Substitutions in an antibody Fv directed at a Verrucomicrobiota glutaredoxin domain-containing protein

Target sequence: MKLYLKTWCPWCVAAREWLDMRGFGYELIDVEADRADYDEMIQLSGQSKTPTLVTREGVVLPDFGPEELEIFVARHGLKP

Starting Fv sequence: VH: QVQLVQSGAEVKKPGASVKVSCKASGYTFTKHLLNWMRQAPGQGLEWMGWILPVVSKTTYADKFQGRVTFTLDTSISTAYMELSRLRSDDTAVYYCARVMQDSLDDSLIIDIWGQGTLVTVSS VL: DVVMTQSPLSLPVTLGQPASISCRSSQSLLYIDGYNALHWYLQKPGQSPQLLIYLVSNRFSGVPDRFSGSGSGTDFTLKISRVEAEDVGVYYCMQSFKITITFGQGTKLEIK

Co-folded model of the target and the binder:
């Protein structure tokens, strides 16, 4: 799965720590490093806020905190 | 209705430590970044750092690194700032203040401030 | 560190007249998504600072429309169209670009 983020954003740091502590694999996409990646996130999610998670199946979790992430992972049966 | 209430004024000697509390009400404590600032008498505002309560993640301004510690008690929606090895130039009013957005606003807009806590450091 | 420089530092104003405060940053405050991380605060005598304007030009709830903000990048301006007695205090610009926060030196507005 892909994690679109800004590397300095406190909520993005929290999302990375949540995933890493639980052993989830993801591709880190810094939306400030490449404008095309930021535009891709906006296209997929319909909004411009980070963090945004996209599963391999294309399911999108936009603009989330740890509580939303926990629910999303459980709902979609995502495994480390 | 959103409110940050800080502990009362303190007088300390050089070399001591001080711990200032900041009790939040009227909002979901864990969803808002909390900042600490200070203001020496007759001076401007100086940022000390922030804490993200949901994961207890901290960032300290370089000037205070190694002397300041931010902690939480989420069961009572309270944040703490402890400053150690106090000097006379640490005499200031200390403020806690929250970031306005409970979601992912990368601009860190501060909307609500505590009333301030005067810490006086004198020998 | 991002340095914030305000001008003027002292601003005596006649009641009912306009006031203007300048704020300059040592680096651009503009994010890739088009926002500038620049905000304005008022600290009235004996009070905590209060938010006036966020993200350059947005008035915070309850702030009168005589307050307005403008600018982009490194140069920003706060304007008061008609100064009232309750506007007395120290005005601070604040940058929140990325993970650090810096305040300007403050502008003391007084009624002359």

The modelled site on this glutaredoxin domain-containing protein centred on the loop residue Trp8 and the helical residues Pro10 and Trp11. Heavy Leu33, Trp50 and Leu52 gathered around target Pro10, while light Tyr31, Lys98 and Ile99 lay against target Trp8. Heavy Asp106 and light Asp33 formed salt bridges with target Lys6, and light Ile32 rested against target Glu32, Arg35 and Tyr38.

All structures and effects on binding were computed rather than measured. Residues were numbered sequentially along each chain, not by an antibody scheme. Each candidate was compared with its parent sequence, the best design at that point.

Light I99G, in CDR-L3, scored level with the parent sequence. The isoleucine had packed against target Trp8, which glycine scarcely reached, and heavy Leu104 lost its backbone hydrogen bond to target Asp63. These contacts appeared dispensable in this background, and the parent sequence was kept.

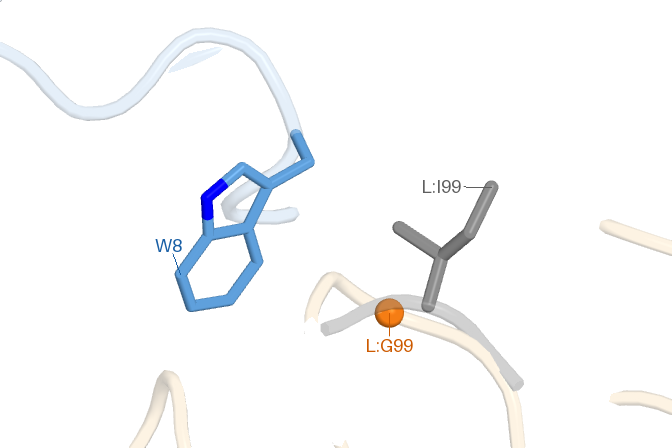
Light I99G beside target Trp8, with the old side chain in gray, the new residue in orange and target residues in blue. Dashes in these pictures mark polar contacts in a single prediction; the text goes by what most predictions agree on, which may be fewer bonds.

The predicted effect of heavy L104E, in CDR-H3, was neutral. Leucine had lain across target Trp11, Thr50, Pro51, Asp63 and Phe64, with a backbone hydrogen bond to Asp63. Glutamate instead leaned on target Lys49 and formed a salt bridge with it. The charge pair may have compensated for the lost packing, but the substitution was not adopted.

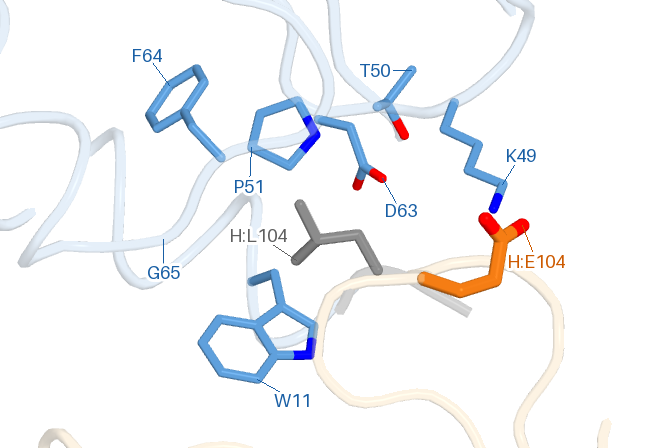
Heavy L104E among target Trp11, Lys49, Thr50, Pro51, Asp63 and Phe64.

Heavy S103T, also in CDR-H3, scored about the same as the parent sequence and was not retained. Serine had only grazed target Trp11, Lys49 and Asp63, and threonine grazed Lys49 alone, while heavy Leu104 ceased to pack against Asp63. The extra methyl group seemed to find little to engage.

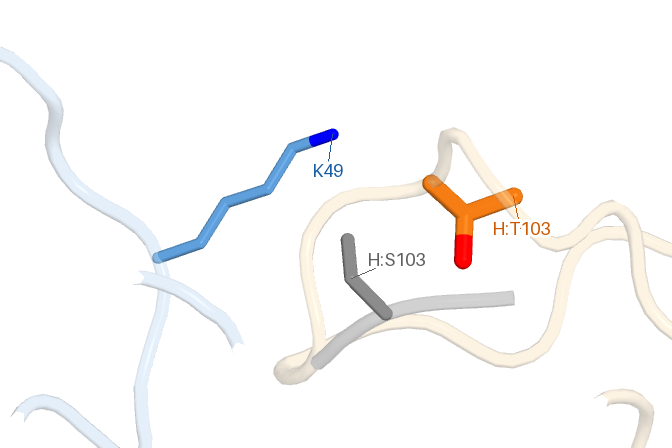
Heavy S103T near target Lys49, with the old binder superimposed on the new pose.

Light Y31E, in CDR-L1, scored far above the parent sequence. Tyrosine had packed against target Trp8, whereas glutamate made no persistent contact with the target. Elsewhere, heavy Asp106 gained packing against target Lys49 and a hydrogen bond to the backbone of target Thr50, and heavy Thr30 gained a hydrogen bond to target Glu67. Heavy Leu104 gave up its contacts with target Trp11 and Asp63. Removing the bulky ring may have let the Fv settle more favorably against the target loop, which would make the benefit indirect. This candidate became the parent sequence.

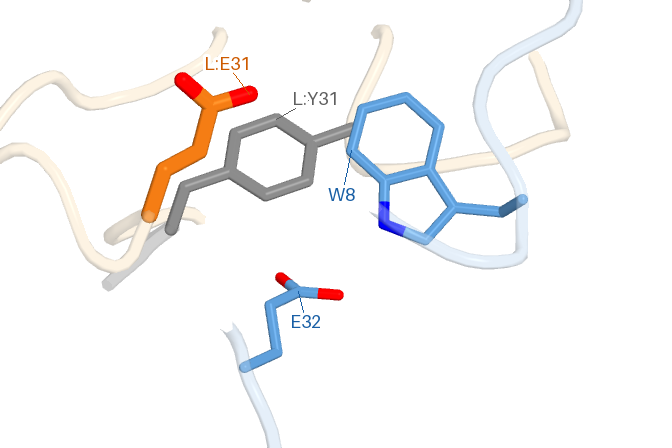
Light Y31E with target Trp8 and Glu32.

For heavy D106Y, in CDR-H3, the predicted effect was strongly negative. Aspartate had nestled among target Lys6, Lys49 and Thr50, forming a salt bridge with Lys6 and hydrogen bonds to the backbone and side chain of Thr50. Tyrosine merely brushed target Lys6 and Trp8. The pose shifted, and heavy Thr30, heavy Lys31 and light Asp33 lost contacts with target Glu67, Glu68 and Tyr38, respectively. A large neutral ring probably could not replace a compact carboxylate in this lysine-lined site, and aspartate was kept.

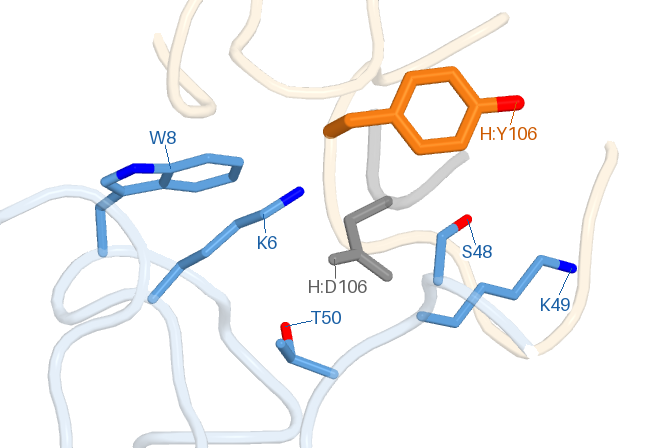
Heavy D106Y with target Lys6, Trp8, Ser48, Lys49 and Thr50.

The candidate carrying heavy K31F, in CDR-H1, scored below the parent sequence and was set aside. A salt bridge from lysine to target Glu68 gave way to phenylalanine packing against target Glu67. The hydrogen bond from heavy Thr30 to Glu67 disappeared, as did the packing of light Asp33 against target Tyr38. This acidic stretch of helix presumably suited a positive charge better than a nonpolar ring.

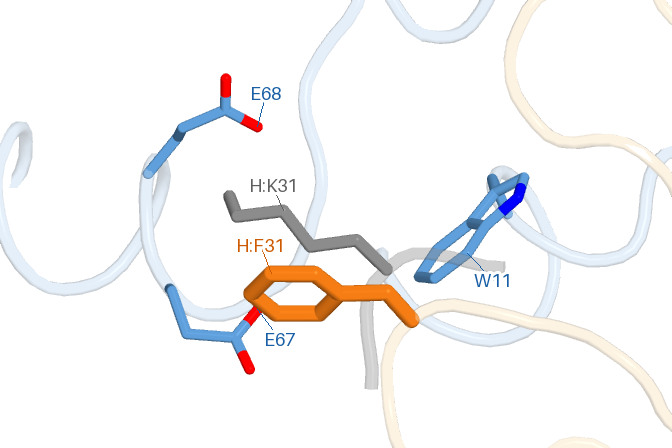
Heavy K31F near target Trp11, Glu67 and Glu68.

Light K98V, in CDR-L3, had a negative predicted effect and was not adopted. Lysine had packed against target Trp8, but valine held no lasting contact with the target. The long methylene chain of lysine can lie along an indole ring, and the short, branched valine probably lacked the necessary reach.

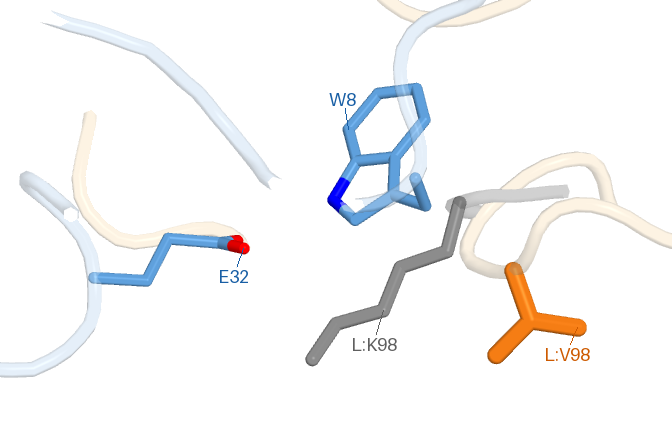
Light K98V with target Trp8 and Glu32.

Light K98G scored below the parent sequence as well. Packing against target Trp8 dwindled to a marginal contact, and heavy Thr30 lost its hydrogen bond to target Glu67. Together with the valine result, this suggested that side-chain length mattered here, and lysine remained.

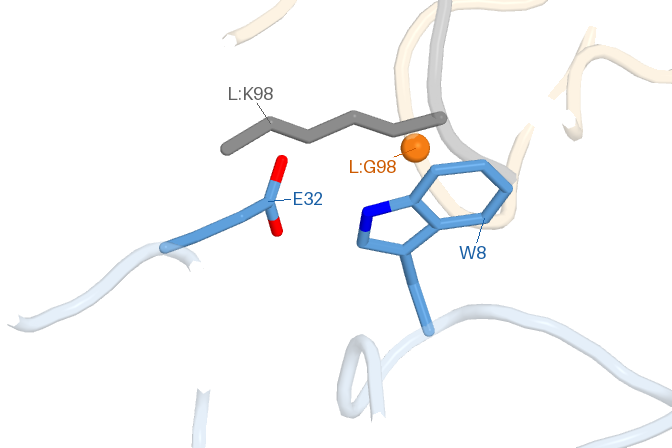
Light K98G with target Trp8 and Glu32.

The predicted effect of heavy S103F was negative. In this parent sequence, serine made a backbone hydrogen bond to target Lys49, a residue that phenylalanine only skimmed. Heavy Asp106 lost its packing against Lys49 and its hydrogen bond to the target Thr50 backbone, and heavy Thr30 lost its bond to target Glu67. New packing of heavy Gln101 against target Trp11 and a salt bridge from light Lys98 to target Glu32 evidently did not compensate. The ring may have disturbed the seating of CDR-H3, and serine was kept.

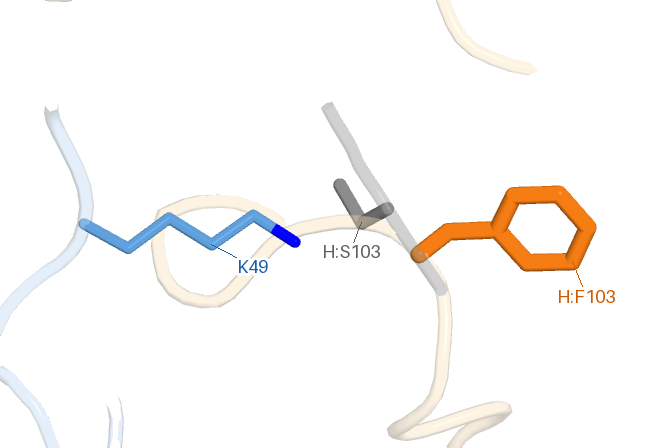
Heavy S103F beside target Lys49.

With light I99M, the candidate scored below the parent sequence and was dropped. Methionine preserved the packing against target Trp8 and also reached target Pro10. Light Lys98 gained a salt bridge to target Glu32, but light Glu31 came close to that same acid. Meanwhile, heavy Asp106 lost its contacts with target Lys49 and the Thr50 backbone, and heavy Thr30 lost its bond to target Glu67. The longer side chain seemed to add local packing at the expense of the fit elsewhere.

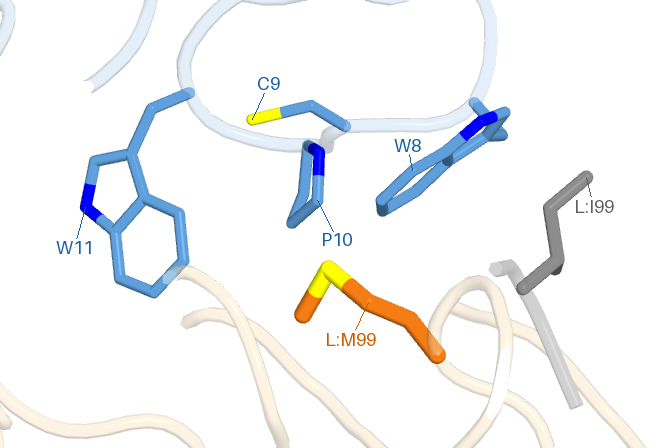
Light I99M with target Trp8, Cys9, Pro10 and Trp11.

Light I32Q, in CDR-L1, had a negative predicted effect. Isoleucine had packed against target Glu32, Arg35 and Tyr38 and made a backbone hydrogen bond to Arg35. Glutamine still met Glu32 and Tyr38 and hydrogen-bonded to the Glu32 backbone, but no longer engaged Arg35. That loss plausibly outweighed the new bond, and isoleucine stayed.

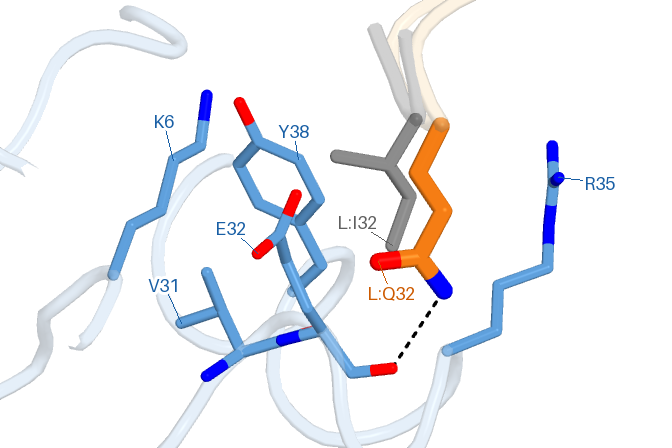
Light I32Q among target Lys6, Val31, Glu32, Arg35 and Tyr38.

Heavy V55W, in CDR-H2, scored below the parent sequence and was not carried forward. Valine had rested on target Ala14, whereas tryptophan spread over target Trp11, Ala14, Ala15, Trp18, Phe64, Gly65 and Pro66. The pose shifted, breaking the polar links from heavy Thr30 and Lys31 to target Glu67 and Glu68. Heavy Asp106 also lost its packing against target Lys6, although heavy Leu104 regained target Trp11. Accommodating the indole apparently cost more than its broad contact returned.

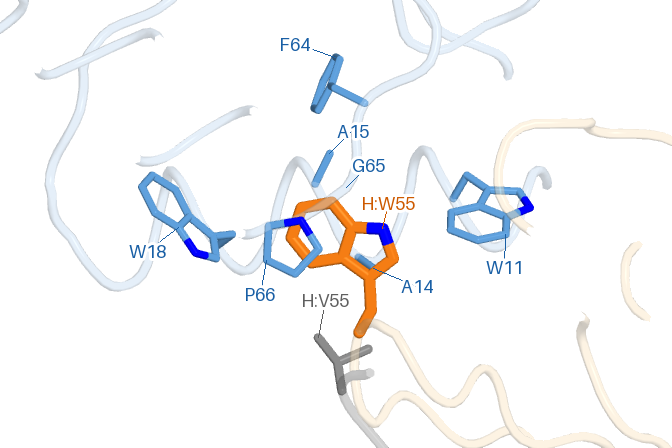
Heavy V55W among target Trp11, Ala14, Ala15, Trp18, Phe64, Gly65 and Pro66.

Light D33W, in CDR-L1, scored far below the parent sequence and was discarded. Aspartate had lain against target Tyr38, but the tryptophan candidate could not be placed reliably on the target, so its contacts offered no explanation. Added bulk and the loss of a negative charge near target Lys6 were both possible causes.

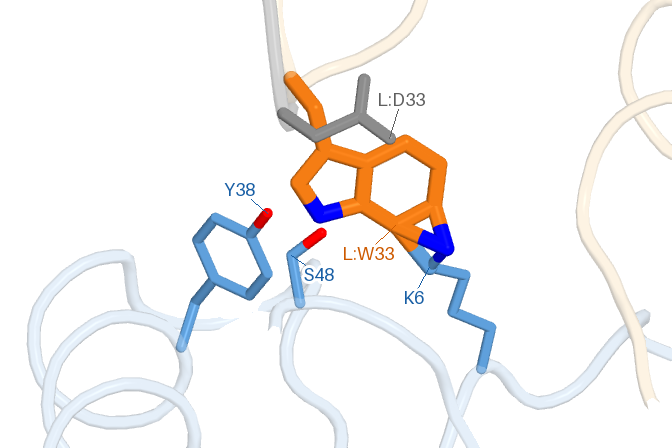
Light D33W with target Lys6, Tyr38 and Ser48.

Heavy S103T, now combined with light Y31E, again had a neutral predicted effect. Threonine preserved the backbone hydrogen bond that serine made to target Lys49. The position therefore seemed to accept either small hydroxyl-bearing residue, in contrast to phenylalanine. The parent sequence was unchanged.

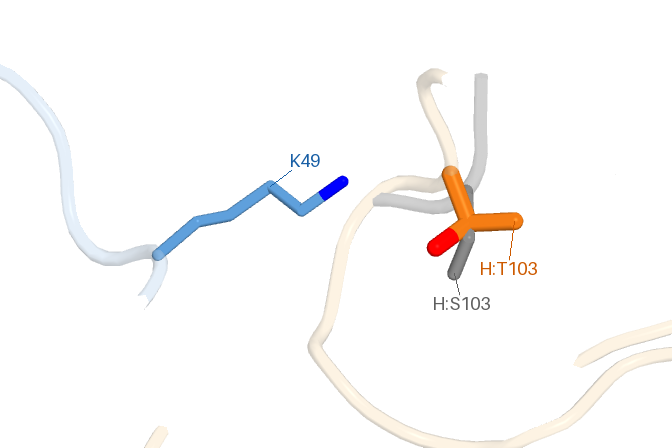
Heavy S103T beside target Lys49.

For light I32L, the predicted effect was negative, and isoleucine was retained. Leucine kept the packing against target Glu32 and Tyr38 and added target Val31, but lost both the packing and the backbone hydrogen bond that isoleucine made with target Arg35. Because glutamine had forfeited the same contacts, the beta-branched shape of isoleucine seemed to matter beyond its hydrophobicity.

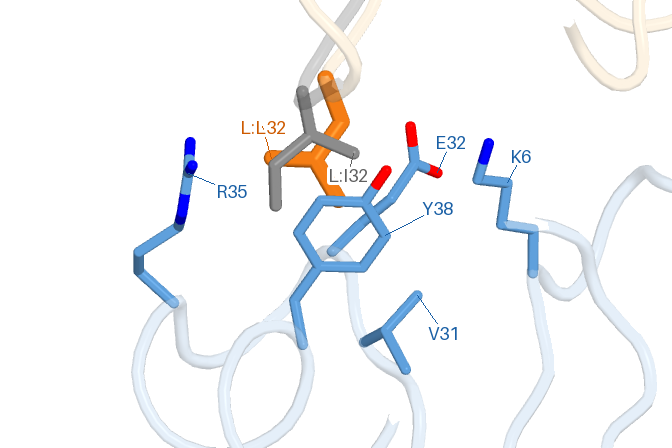
Light I32L among target Lys6, Val31, Glu32, Arg35 and Tyr38.

Light I99G, repeated in the light Y31E background, scored above the parent sequence. As before, packing against target Trp8 faded to a glancing contact. Heavy Thr30, heavy Lys31 and light Asp33 lost their respective contacts with target Glu67, Glu68 and Tyr38, and light Glu31 approached the like-charged target Glu32. These changes did not explain the gain, although the earlier neutral result suggested that it depended on the residue at light position 31. The substitution was carried forward.

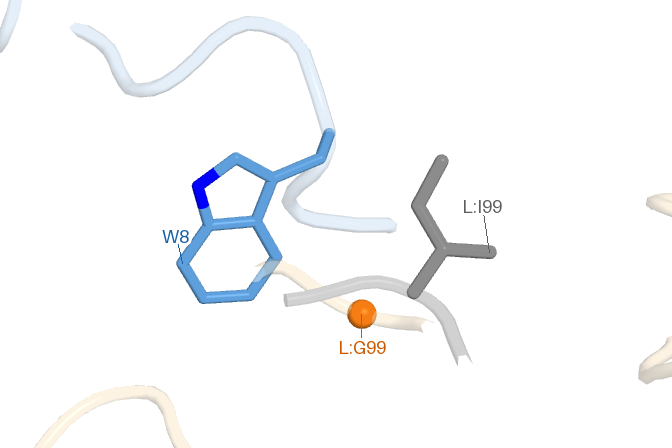
Light I99G beside target Trp8.

Heavy D105S, in CDR-H3, had a positive predicted effect and was adopted. Aspartate and serine each only grazed target Lys49, and light Asp33 lost its salt bridge with target Lys6. The contacts therefore gave no clear reason for the improvement.

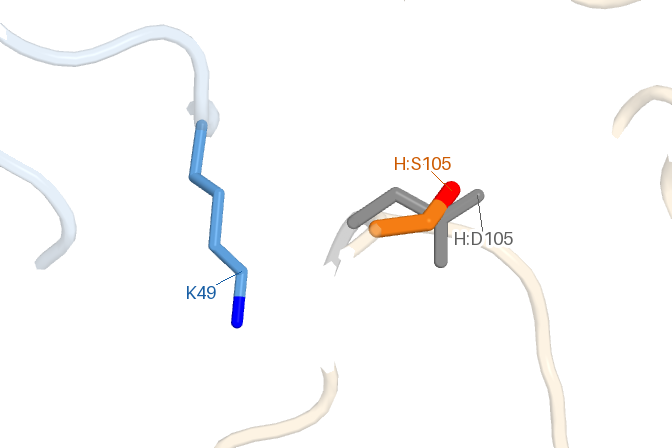
Heavy D105S near target Lys49.

The best design overall combined light Y31E, light I99G and heavy D105S. It scored far above the starting Fv, and its interface was predicted with confidence.

Final Fv sequence: VH: QVQLVQSGAEVKKPGASVKVSCKASGYTFTKHLLNWMRQAPGQGLEWMGWILPVVSKTTYADKFQGRVTFTLDTSISTAYMELSRLRSDDTAVYYCARVMQDSLSDSLIIDIWGQGTLVTVSS VL: DVVMTQSPLSLPVTLGQPASISCRSSQSLLEIDGYNALHWYLQKPGQSPQLLIYLVSNRFSGVPDRFSGSGSGTDFTLKISRVEAEDVGVYYCMQSFKGTITFGQGTKLEIK

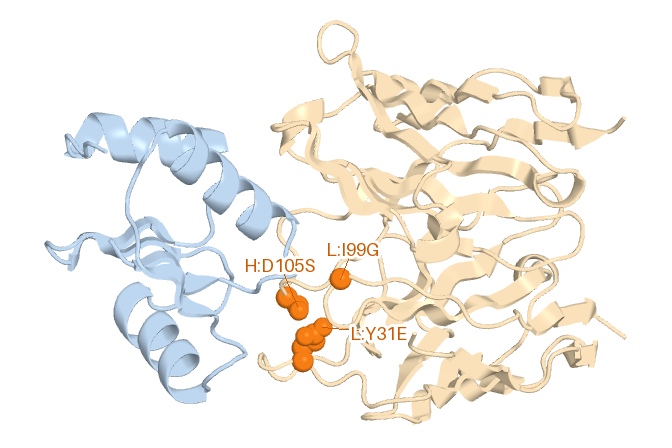
The final complex, with the target in pale blue, the Fv in pale orange and the substitutions light Y31E, light I99G and heavy D105S as orange spheres.

Taken together, the predictions favored a nonpolar patch around target Pro10 and Trp11, supplied by heavy Leu33, Trp50, Leu52, Val54 and Leu108, with complementary charges beside it. They favored a compact acid at heavy 106 for target Lys6 and Thr50, a positive charge at heavy 31 near target Glu67 and Glu68, and serine or threonine at heavy 103 beside target Lys49. On the light chain, they favored isoleucine at 32 against target Arg35, aspartate at 33, and the long lysine side chain at 98 along target Trp8.

More contact was not always predicted to help. Glutamate was preferred to tyrosine at light 31 and, in that background, glycine at light 99 and then serine at heavy 105, although none packed closely against the target. The predictions disfavored the bulky aromatic residues tried at heavy 31, 55 and 103, and most strongly those at heavy 106 and light 33.